Mutations in an antibody Fv against a TusA-related sulfurtransferase

The target was a TusA-related sulfurtransferase from Bacillota: MTKQEFLKKIDTDKLNIGEYIIILDKLSDAPLVLGCVYDQGVWNVYETRERGGHFIIKKIDNEDEAFDYFYKIVLSQHNRLNN

The starting Fv, with each chain numbered sequentially, was: VH: EVQLVQSGAEVKKPGSSVKVSCKASGYTLNYHNISWVRQAPGQGLEWMGVILTIYDVTNYAQKFQGRVTITADESTSTAYMELSSLRSEDTAVYYCARGDKKIFGLLDYWGQGTLVTVSS VL: NFMLTQPHSVSESPGKTVTISCTRSSGSIDSNNVQWYQQRPGSAPTTVIYEGKYRPSGVPDRFSGSIDSSSNSASLTISGLKTEDEADYYCQSYDKEEYYIVFGGGTKLTVL

In silico complex, binder last:
């Protein structure tokens, strides 16, 4: 899916990711972020925890593949909270 | 109480594979990453790779890329490390270690270790 | 990737103080990015310092950690040395960009 399709899908699906926030415009070091951002020629799917800054989960060249992958990351956090 | 209990010692021939198990108890497996670390006789600790258990995502040290496979099964609360194409240099104690939930990079609990001996 | 360099061995008498260094080869050393582990023969490693300076519950306050940004190194200091402190000590850090853990080469502490 494209970035815009992802934004619509997240707004529609109302997934519960607890205190995590989604950031799509930068590689943030703020605590409890799930992110997918184009930086240095690739899409970076990343996470931050309460401390230590960001950690790259996967680098992906294609936007559609990046946001398909990122949706699975978001869904994994949702499923953890409903377990 | 948190425990990581590993499978028993193994003796393997060169060219074969080994699969070591790590059963977690006292916590939910998907809440913590699992790293695998080995130690050859008289040598230091060597990180092999990690599974981000919640995402089912792995990352391996370059030295082991193509030979190591790390998996996890939440339904049995068990992580696995499989090392293929064994050589005598792979003789070591293999540890699983749990990543702390809050402090990234901290390995807070360790299994007892599994001795793998590779000899002809 | 980076390397962490430790002295191969250190020794000191009971009651004295020893410092074990850990120097990072590239990139900046960060106090929130350094752990220290103790390993006795035949046993799994255990944490004695995390995030550069904090002690887990049960670790004596004679164990302390510090960071020196100018030498790009971490240090483990053990004061009031006891014979039970004789072990191997490993520093450990991680790479934020690649999700990669690095151990130092280890230091054998002898208490004579």
């Amino acid at each position: 899916m494209t970035k815009q399709e992802f934004l619509k899908k997240i707004d529609t699906d109302k997934l519960n990711i607890g205190e995590y926030i989604i950031i799509l415009d930068k590689l943030s070091d703020a605590p409890l972020v799930l992110g997918c951002v184009y930086d240095q020629g690739v899409w970076n799917v990343y996470e931050t925890r309460e401390r230590g800054g960001h950690f790259i989960i996967k680098k992906i060249d294609n936007e559609d593949e990046a946001f398909d992958y990122f949706y699975k990351i978001v869904l994994s956090q949702h499923n953890r909270l409903n377990n | 109480e948190v425990q990581l209990v590993q499978s028993g010692a193994e003796v393997k021939k060169p060219g074969s594979s080994v699969k070591v198990s790590c059963k977690a108890s006292g916590y939910t497996l998907n809440y913590h990453n699992i790293s695998w670390v080995r130690q050859a006789p008289g040598q230091g600790l060597e990180w092999m790779g990690v599974i981000l258990t919640i995402y089912d995502v792995t990352n391996y040290a370059q030295k082991f890329q193509g030979r190591v496979t790390i998996t996890a099964d939440e339904s049995t609360s068990t992580a696995y490390m499989e090392l293929s194409s064994l050589r005598s240099e792979d003789t070591a104690v293999y540890y699983c270690a749990r990543g702390d939930k809050k402090i990234f990079g901290l390995l807070d609990y360790w299994g007892q270790g599994t001795l793998v001996t590779v000899s002809s | 990737n980076f390397m962490l360099t430790q002295p191969h061995s250190v020794s000191e008498s009971p009651g004295k103080t020893v410092t074990i260094s850990c120097t990072r080869s590239s990139g900046s050393i960060d106090s929130n990015n350094v752990q220290w582990y103790q390993q006795r023969p035949g046993s799994a490693p255990t944490t004695v310092i995390y995030e550069g300076k904090y002690r887990p519950s049960g670790v004596p306050d004679r164990f302390s950690g510090s960071i020196d940004s100018s030498s790009n190194s971490a240090s483990l200091t053990i004061s009031g040395l006891k014979t039970e402190d004789e072990a191997d000590y490993y520093c450990q850090s991680y790479d934020k960009e690649e999700y990669y853990i690095v151990f130092g080469g280890g230091t054998k502490l002898t208490v004579l």

All structures and effects here came from comparing computer predictions, and none was measured.

1. In terms of predicted binding, light Lys96→Glu with light Glu98→Gly was neither a gain nor a loss relative to the starting design. Lys96 had rested against target Phe55, whereas Glu96 only grazed target His54 and Ile56. Gly98 gave up the salt bridge to target Lys59, but light Glu97 took it over, which may have cushioned the change. Neither mutation was kept.

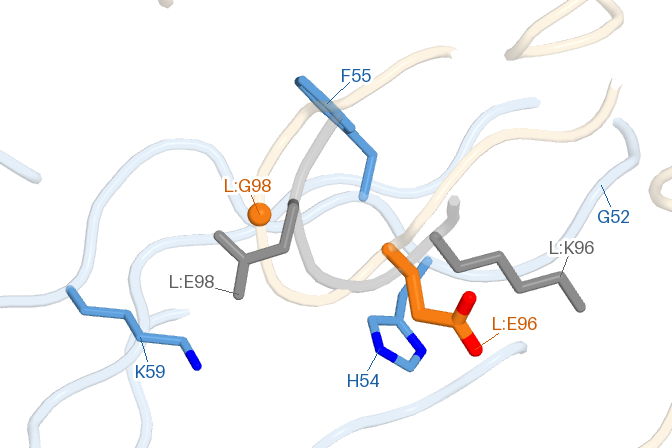
Light Lys96→Glu and Glu98→Gly near target His54, Phe55 and Lys59, with old side chains in gray, new ones in orange and target residues in blue. In every panel, a dashed line is a polar contact in that particular model; the text follows the consensus of the predictions, so the two can differ.

2. Under heavy Phe104→Tyr, the computed affinity hardly moved. Tyrosine stayed against target Phe55 and also reached target Arg49, while light Glu98 lost its salt bridge to target Lys59. The extra contact brought no net benefit, and the starting design stood.

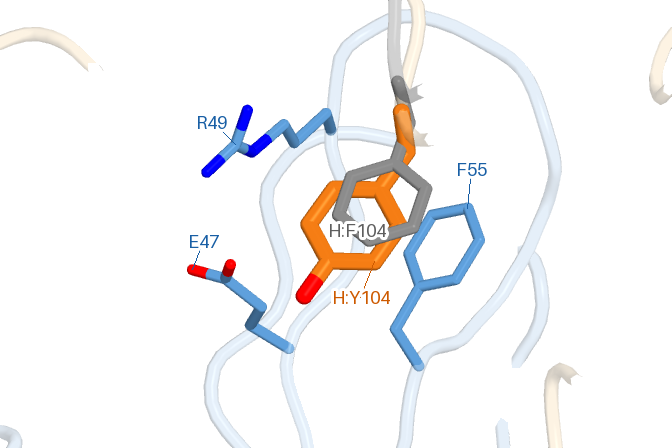
Heavy Phe104→Tyr with target Glu47, Arg49 and Phe55.

3. The heavy Asn33→His candidate seemed, as modelled, to have about the same affinity as the starting design. Both side chains only brushed target Arg49. Hydrogen bonds to the backbone of target Arg51 and Gly52 appeared elsewhere, but the light Glu98 salt bridge disappeared. Histidine was not carried forward.

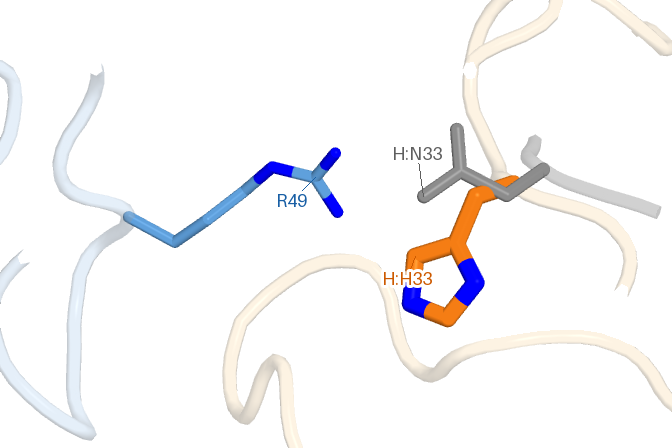
Heavy Asn33→His beside target Arg49.

4. For predicted binding, heavy Ile103→Val was about even with the starting design. Either residue made only marginal contact with target Arg51, so trimming a carbon probably removed little that the interface used. Isoleucine stayed.

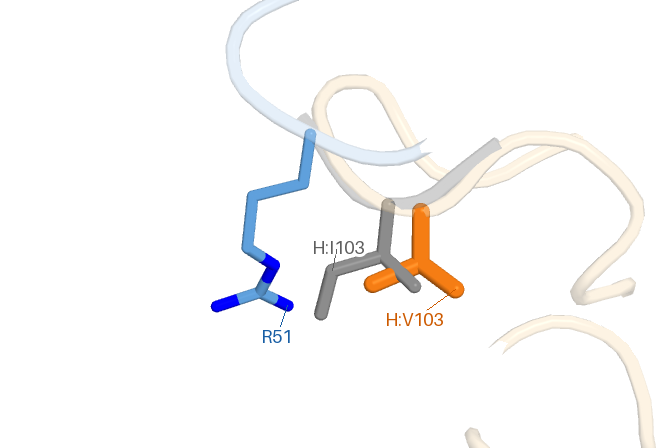
Heavy Ile103→Val beside target Arg51.

5. With heavy Ile54→Tyr and heavy Val57→Pro, the expected affinity fell steeply. Ile54 had lain against Ser76, Gln77 and Arg80 on a target helix, and Val57 against Ile57 on a target strand. This candidate could not be placed reliably, so its contacts were unknown. A bulky ring might have crowded the helix, or proline might have distorted CDR-H2. Both mutations were dropped.

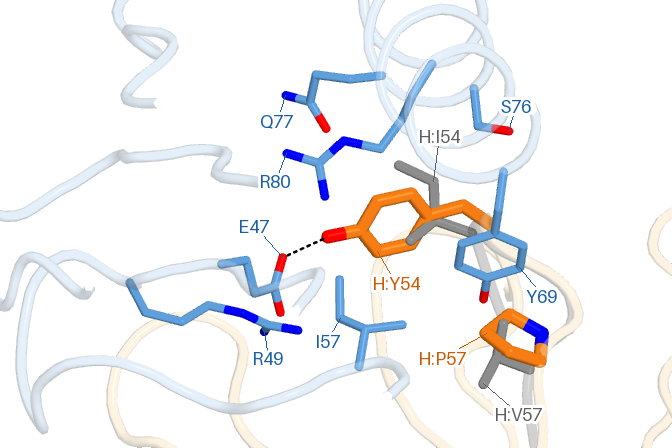
Heavy Ile54→Tyr and Val57→Pro with target Ile57, Ser76, Gln77 and Arg80.

6. Heavy Phe104→Trp gave a higher predicted affinity than the starting design. The larger ring in CDR-H3 covered target Arg49 as well as Phe55, and an indole suits both an arginine and an aromatic neighbour. Tyrosine had reached the same residues without benefit, so the gain may have come from the broader ring or from adjustments elsewhere, such as a new hydrogen bond from light Tyr99 to target Glu47. This became the best design so far.

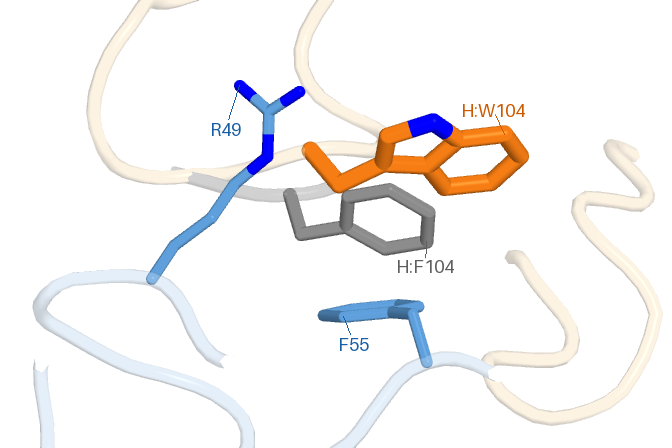
Heavy Phe104→Trp with target Arg49 and Phe55.

7. In terms of modelled binding, light Glu51→Met with light Lys96→Glu was a long step backward from the best design so far. Methionine still lay against target Arg51 but could not replace glutamate's salt bridge, and light Tyr99 lost its hydrogen bond to target Glu47. Light position 96 hardly engaged the target before or after. Since Glu96 had been tolerated in candidate 1, the missing salt bridge was the likelier cause, though Met51 was never tried alone. The pair was discarded.

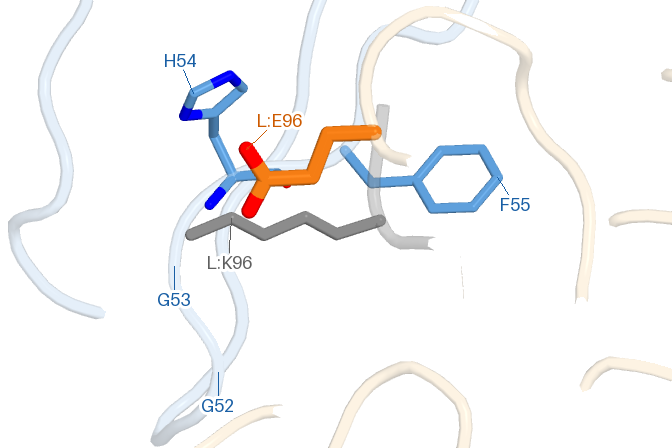
Light Lys96→Glu near target Gly52, His54 and Phe55.

8. Under heavy Val57→Lys and light Tyr99→Phe, the predicted affinity dropped sharply. Both original residues had touched target Ile57, and Tyr99 had also met target Phe55 and Ile56 and hydrogen-bonded to target Glu47. No dependable structure of the new complex emerged. Putting a charge at a hydrophobic contact or removing the tyrosine hydroxyl could each have hurt, and neither mutation was retained.

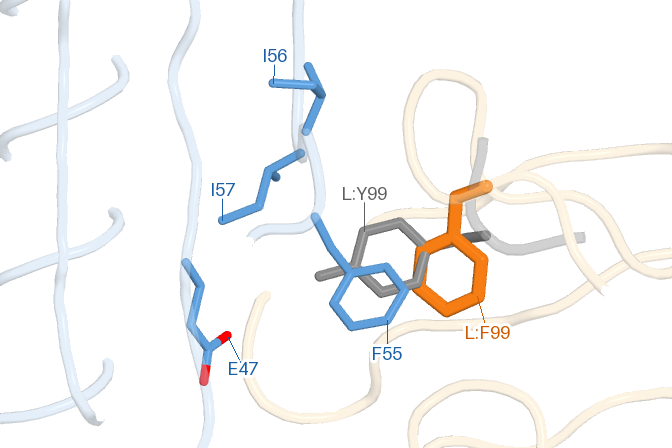
Light Tyr99→Phe with target Glu47, Phe55, Ile56 and Ile57.

9. The candidate with heavy Val57→Arg alone had a far lower computed affinity than the best design so far. Its position on the target was uncertain, but a long, charged side chain was plausibly a poor substitute for valine against target Ile57. That reading also fitted the lysine in candidate 8. Valine remained.

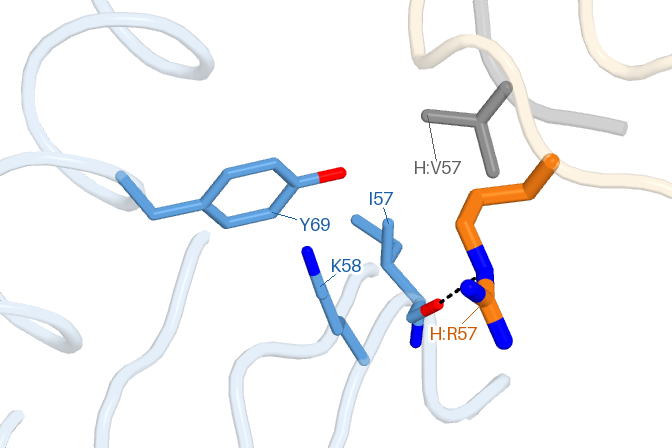
Heavy Val57→Arg near target Ile57, Lys58 and Tyr69.

10. For predicted binding, light Lys96→Ser was a large improvement over the best design so far. Lysine had only skimmed target Gly52, His54 and Phe55. Serine settled against target His54, hydrogen-bonded to its backbone, and made a main-chain hydrogen bond with target Ile56. A small polar residue apparently let CDR-L3 approach the target strand closely. Heavy Lys102 and Trp104 also gained backbone hydrogen bonds with target Glu50 and Arg51, respectively, although Lys102 lost its salt bridge and light Tyr99 its hydrogen bond. Ser96 was carried forward with Trp104.

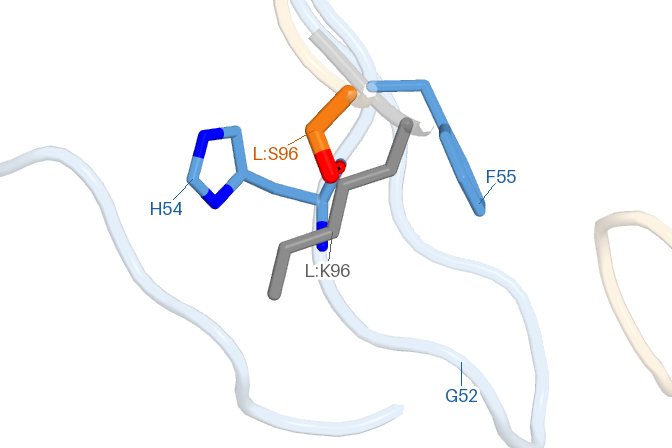
Light Lys96→Ser with target Gly52, His54 and Phe55.

11. With heavy Ile54→Arg and light Asn33→Asp, the modelled affinity moved far downward. Ile54 had sat on the target helix, while light Asn33 had scarcely reached target Gly52. The new complex was too uncertain to read contacts from. Arginine might have been too large for the site and repelled by target Arg80, but the aspartate could have contributed too. Both were set aside.

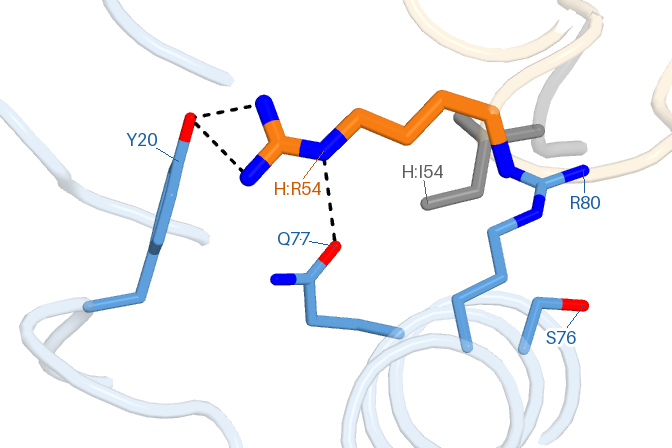
Heavy Ile54→Arg near target Ser76, Gln77 and Arg80.

12. Compared with the best design so far, the light Ser96→Val candidate seemed to have a much lower affinity in the prediction. Serine's hydrogen bonds to target His54 and Ile56 vanished, and valine made no lasting contact in their place. Being small was apparently not enough, perhaps because valine branches close to the backbone and lacks a hydroxyl. Serine was retained.

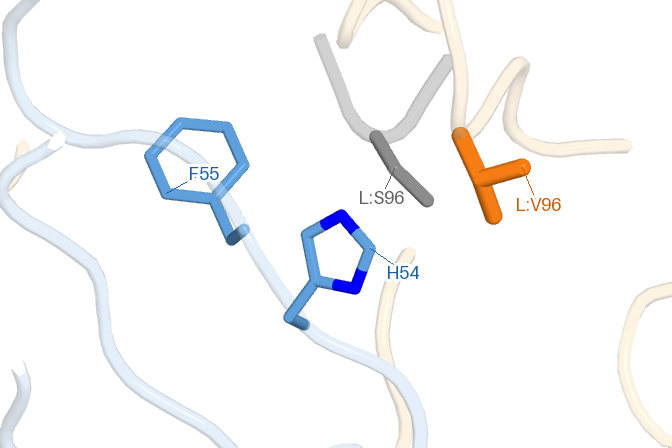
Light Ser96→Val beside target His54 and Phe55.

13. In terms of expected binding, heavy Lys101→Glu with light Ser96→Lys was a major setback from the best design so far. Glu101 kept the backbone hydrogen bond to target Arg49 and added a salt bridge to target Arg80. Lys96, however, gave up serine's hydrogen bonds, and heavy Trp104 lost its backbone bond with target Arg51. Given candidate 10, losing serine probably outweighed anything the new charge pair offered. Neither mutation was adopted.

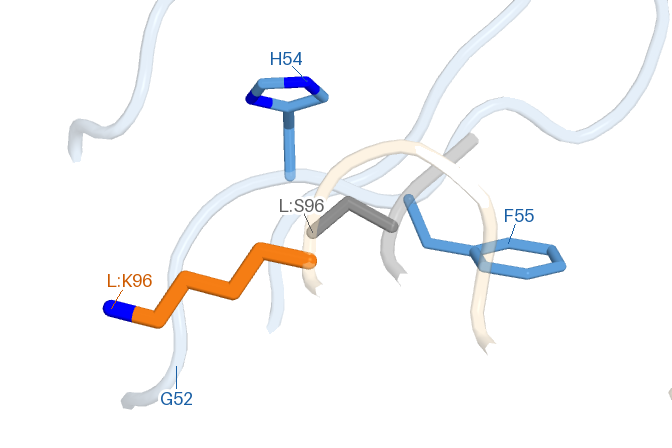
Light Ser96→Lys with target Gly52, His54 and Phe55.

14. Under light Tyr99→Arg, the computed affinity went down relative to the best design so far. Arginine still lay along target Phe55 and Ile56, but exchanged packing against target Ile57 for a hydrogen bond to its backbone. Heavy Tyr55 also lost its packing against target Gln77. An aromatic ring likely suited this hydrophobic strand better than a flexible, charged chain, and tyrosine stayed.

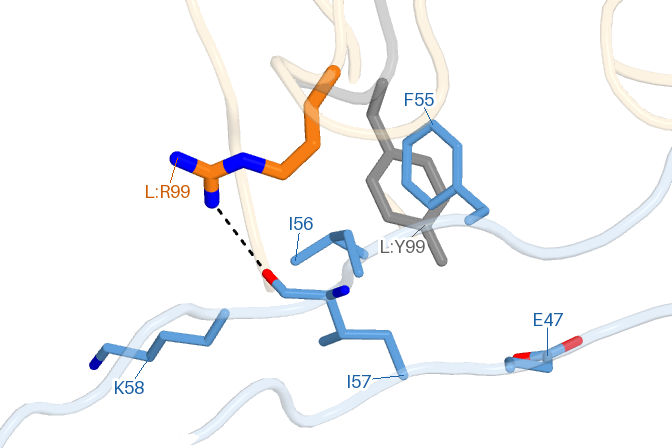
Light Tyr99→Arg with target Phe55, Ile56 and Ile57.

15. The candidate combining heavy Asn33→Asp and heavy Trp104→Phe had a far higher predicted affinity than the best design so far. Asp33 turned a glancing contact with target Arg49 into a salt bridge. Phe104 preserved tryptophan's packing against target Arg49 and Phe55 and its backbone bond with target Arg51. Because phenylalanine had earlier trailed tryptophan, the salt bridge was the likelier source of the gain, although no candidate isolated it. Both mutations were kept.

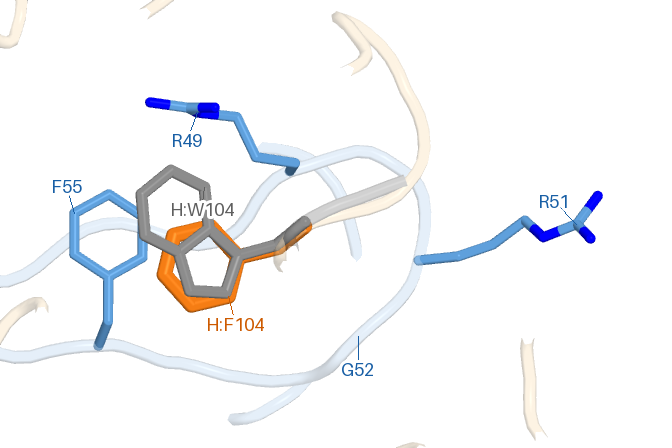
Heavy Trp104→Phe with target Arg49, Arg51 and Phe55.

Candidate 15 was the best design overall, with a confidently modelled interface and far better predicted binding than the start. It differed from the start only by heavy Asn33→Asp and light Lys96→Ser: VH: EVQLVQSGAEVKKPGSSVKVSCKASGYTLNYHDISWVRQAPGQGLEWMGVILTIYDVTNYAQKFQGRVTITADESTSTAYMELSSLRSEDTAVYYCARGDKKIFGLLDYWGQGTLVTVSS VL: NFMLTQPHSVSESPGKTVTISCTRSSGSIDSNNVQWYQQRPGSAPTTVIYEGKYRPSGVPDRFSGSIDSSSNSASLTISGLKTEDEADYYCQSYDSEEYYIVFGGGTKLTVL

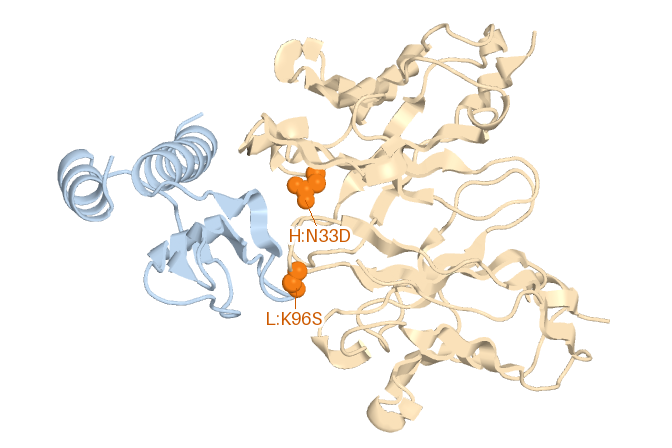
The final complex, with the target in pale blue, the binder in pale orange, and the changed side chains, heavy Asp33 and light Ser96, as orange spheres.

The predictions favored a binder that hydrogen-bonded to the target's backbone between Glu50 and Ile56 and offered acidic partners to the arginines in that region. Serine at light 96 had the clearest support, far outperforming lysine and valine. Aspartate at heavy 33 facing target Arg49 and glutamate at light 51 facing target Arg51 also appeared favorable, though that evidence came from paired mutations.

Around these polar contacts, the favored designs had aromatic residues at heavy 104 and light 99 against target Phe55, and compact hydrophobic residues at heavy 54 and 57. Heavy Tyr55, hydrogen-bonded to target Glu47 and Gln77, and heavy Leu52, against target Phe55 and Ile57, also carried the interface but were never varied. The predictions argued against arginine at heavy 57 or light 99 and, less directly, against large residues at heavy 54 or removing the charge at light 51.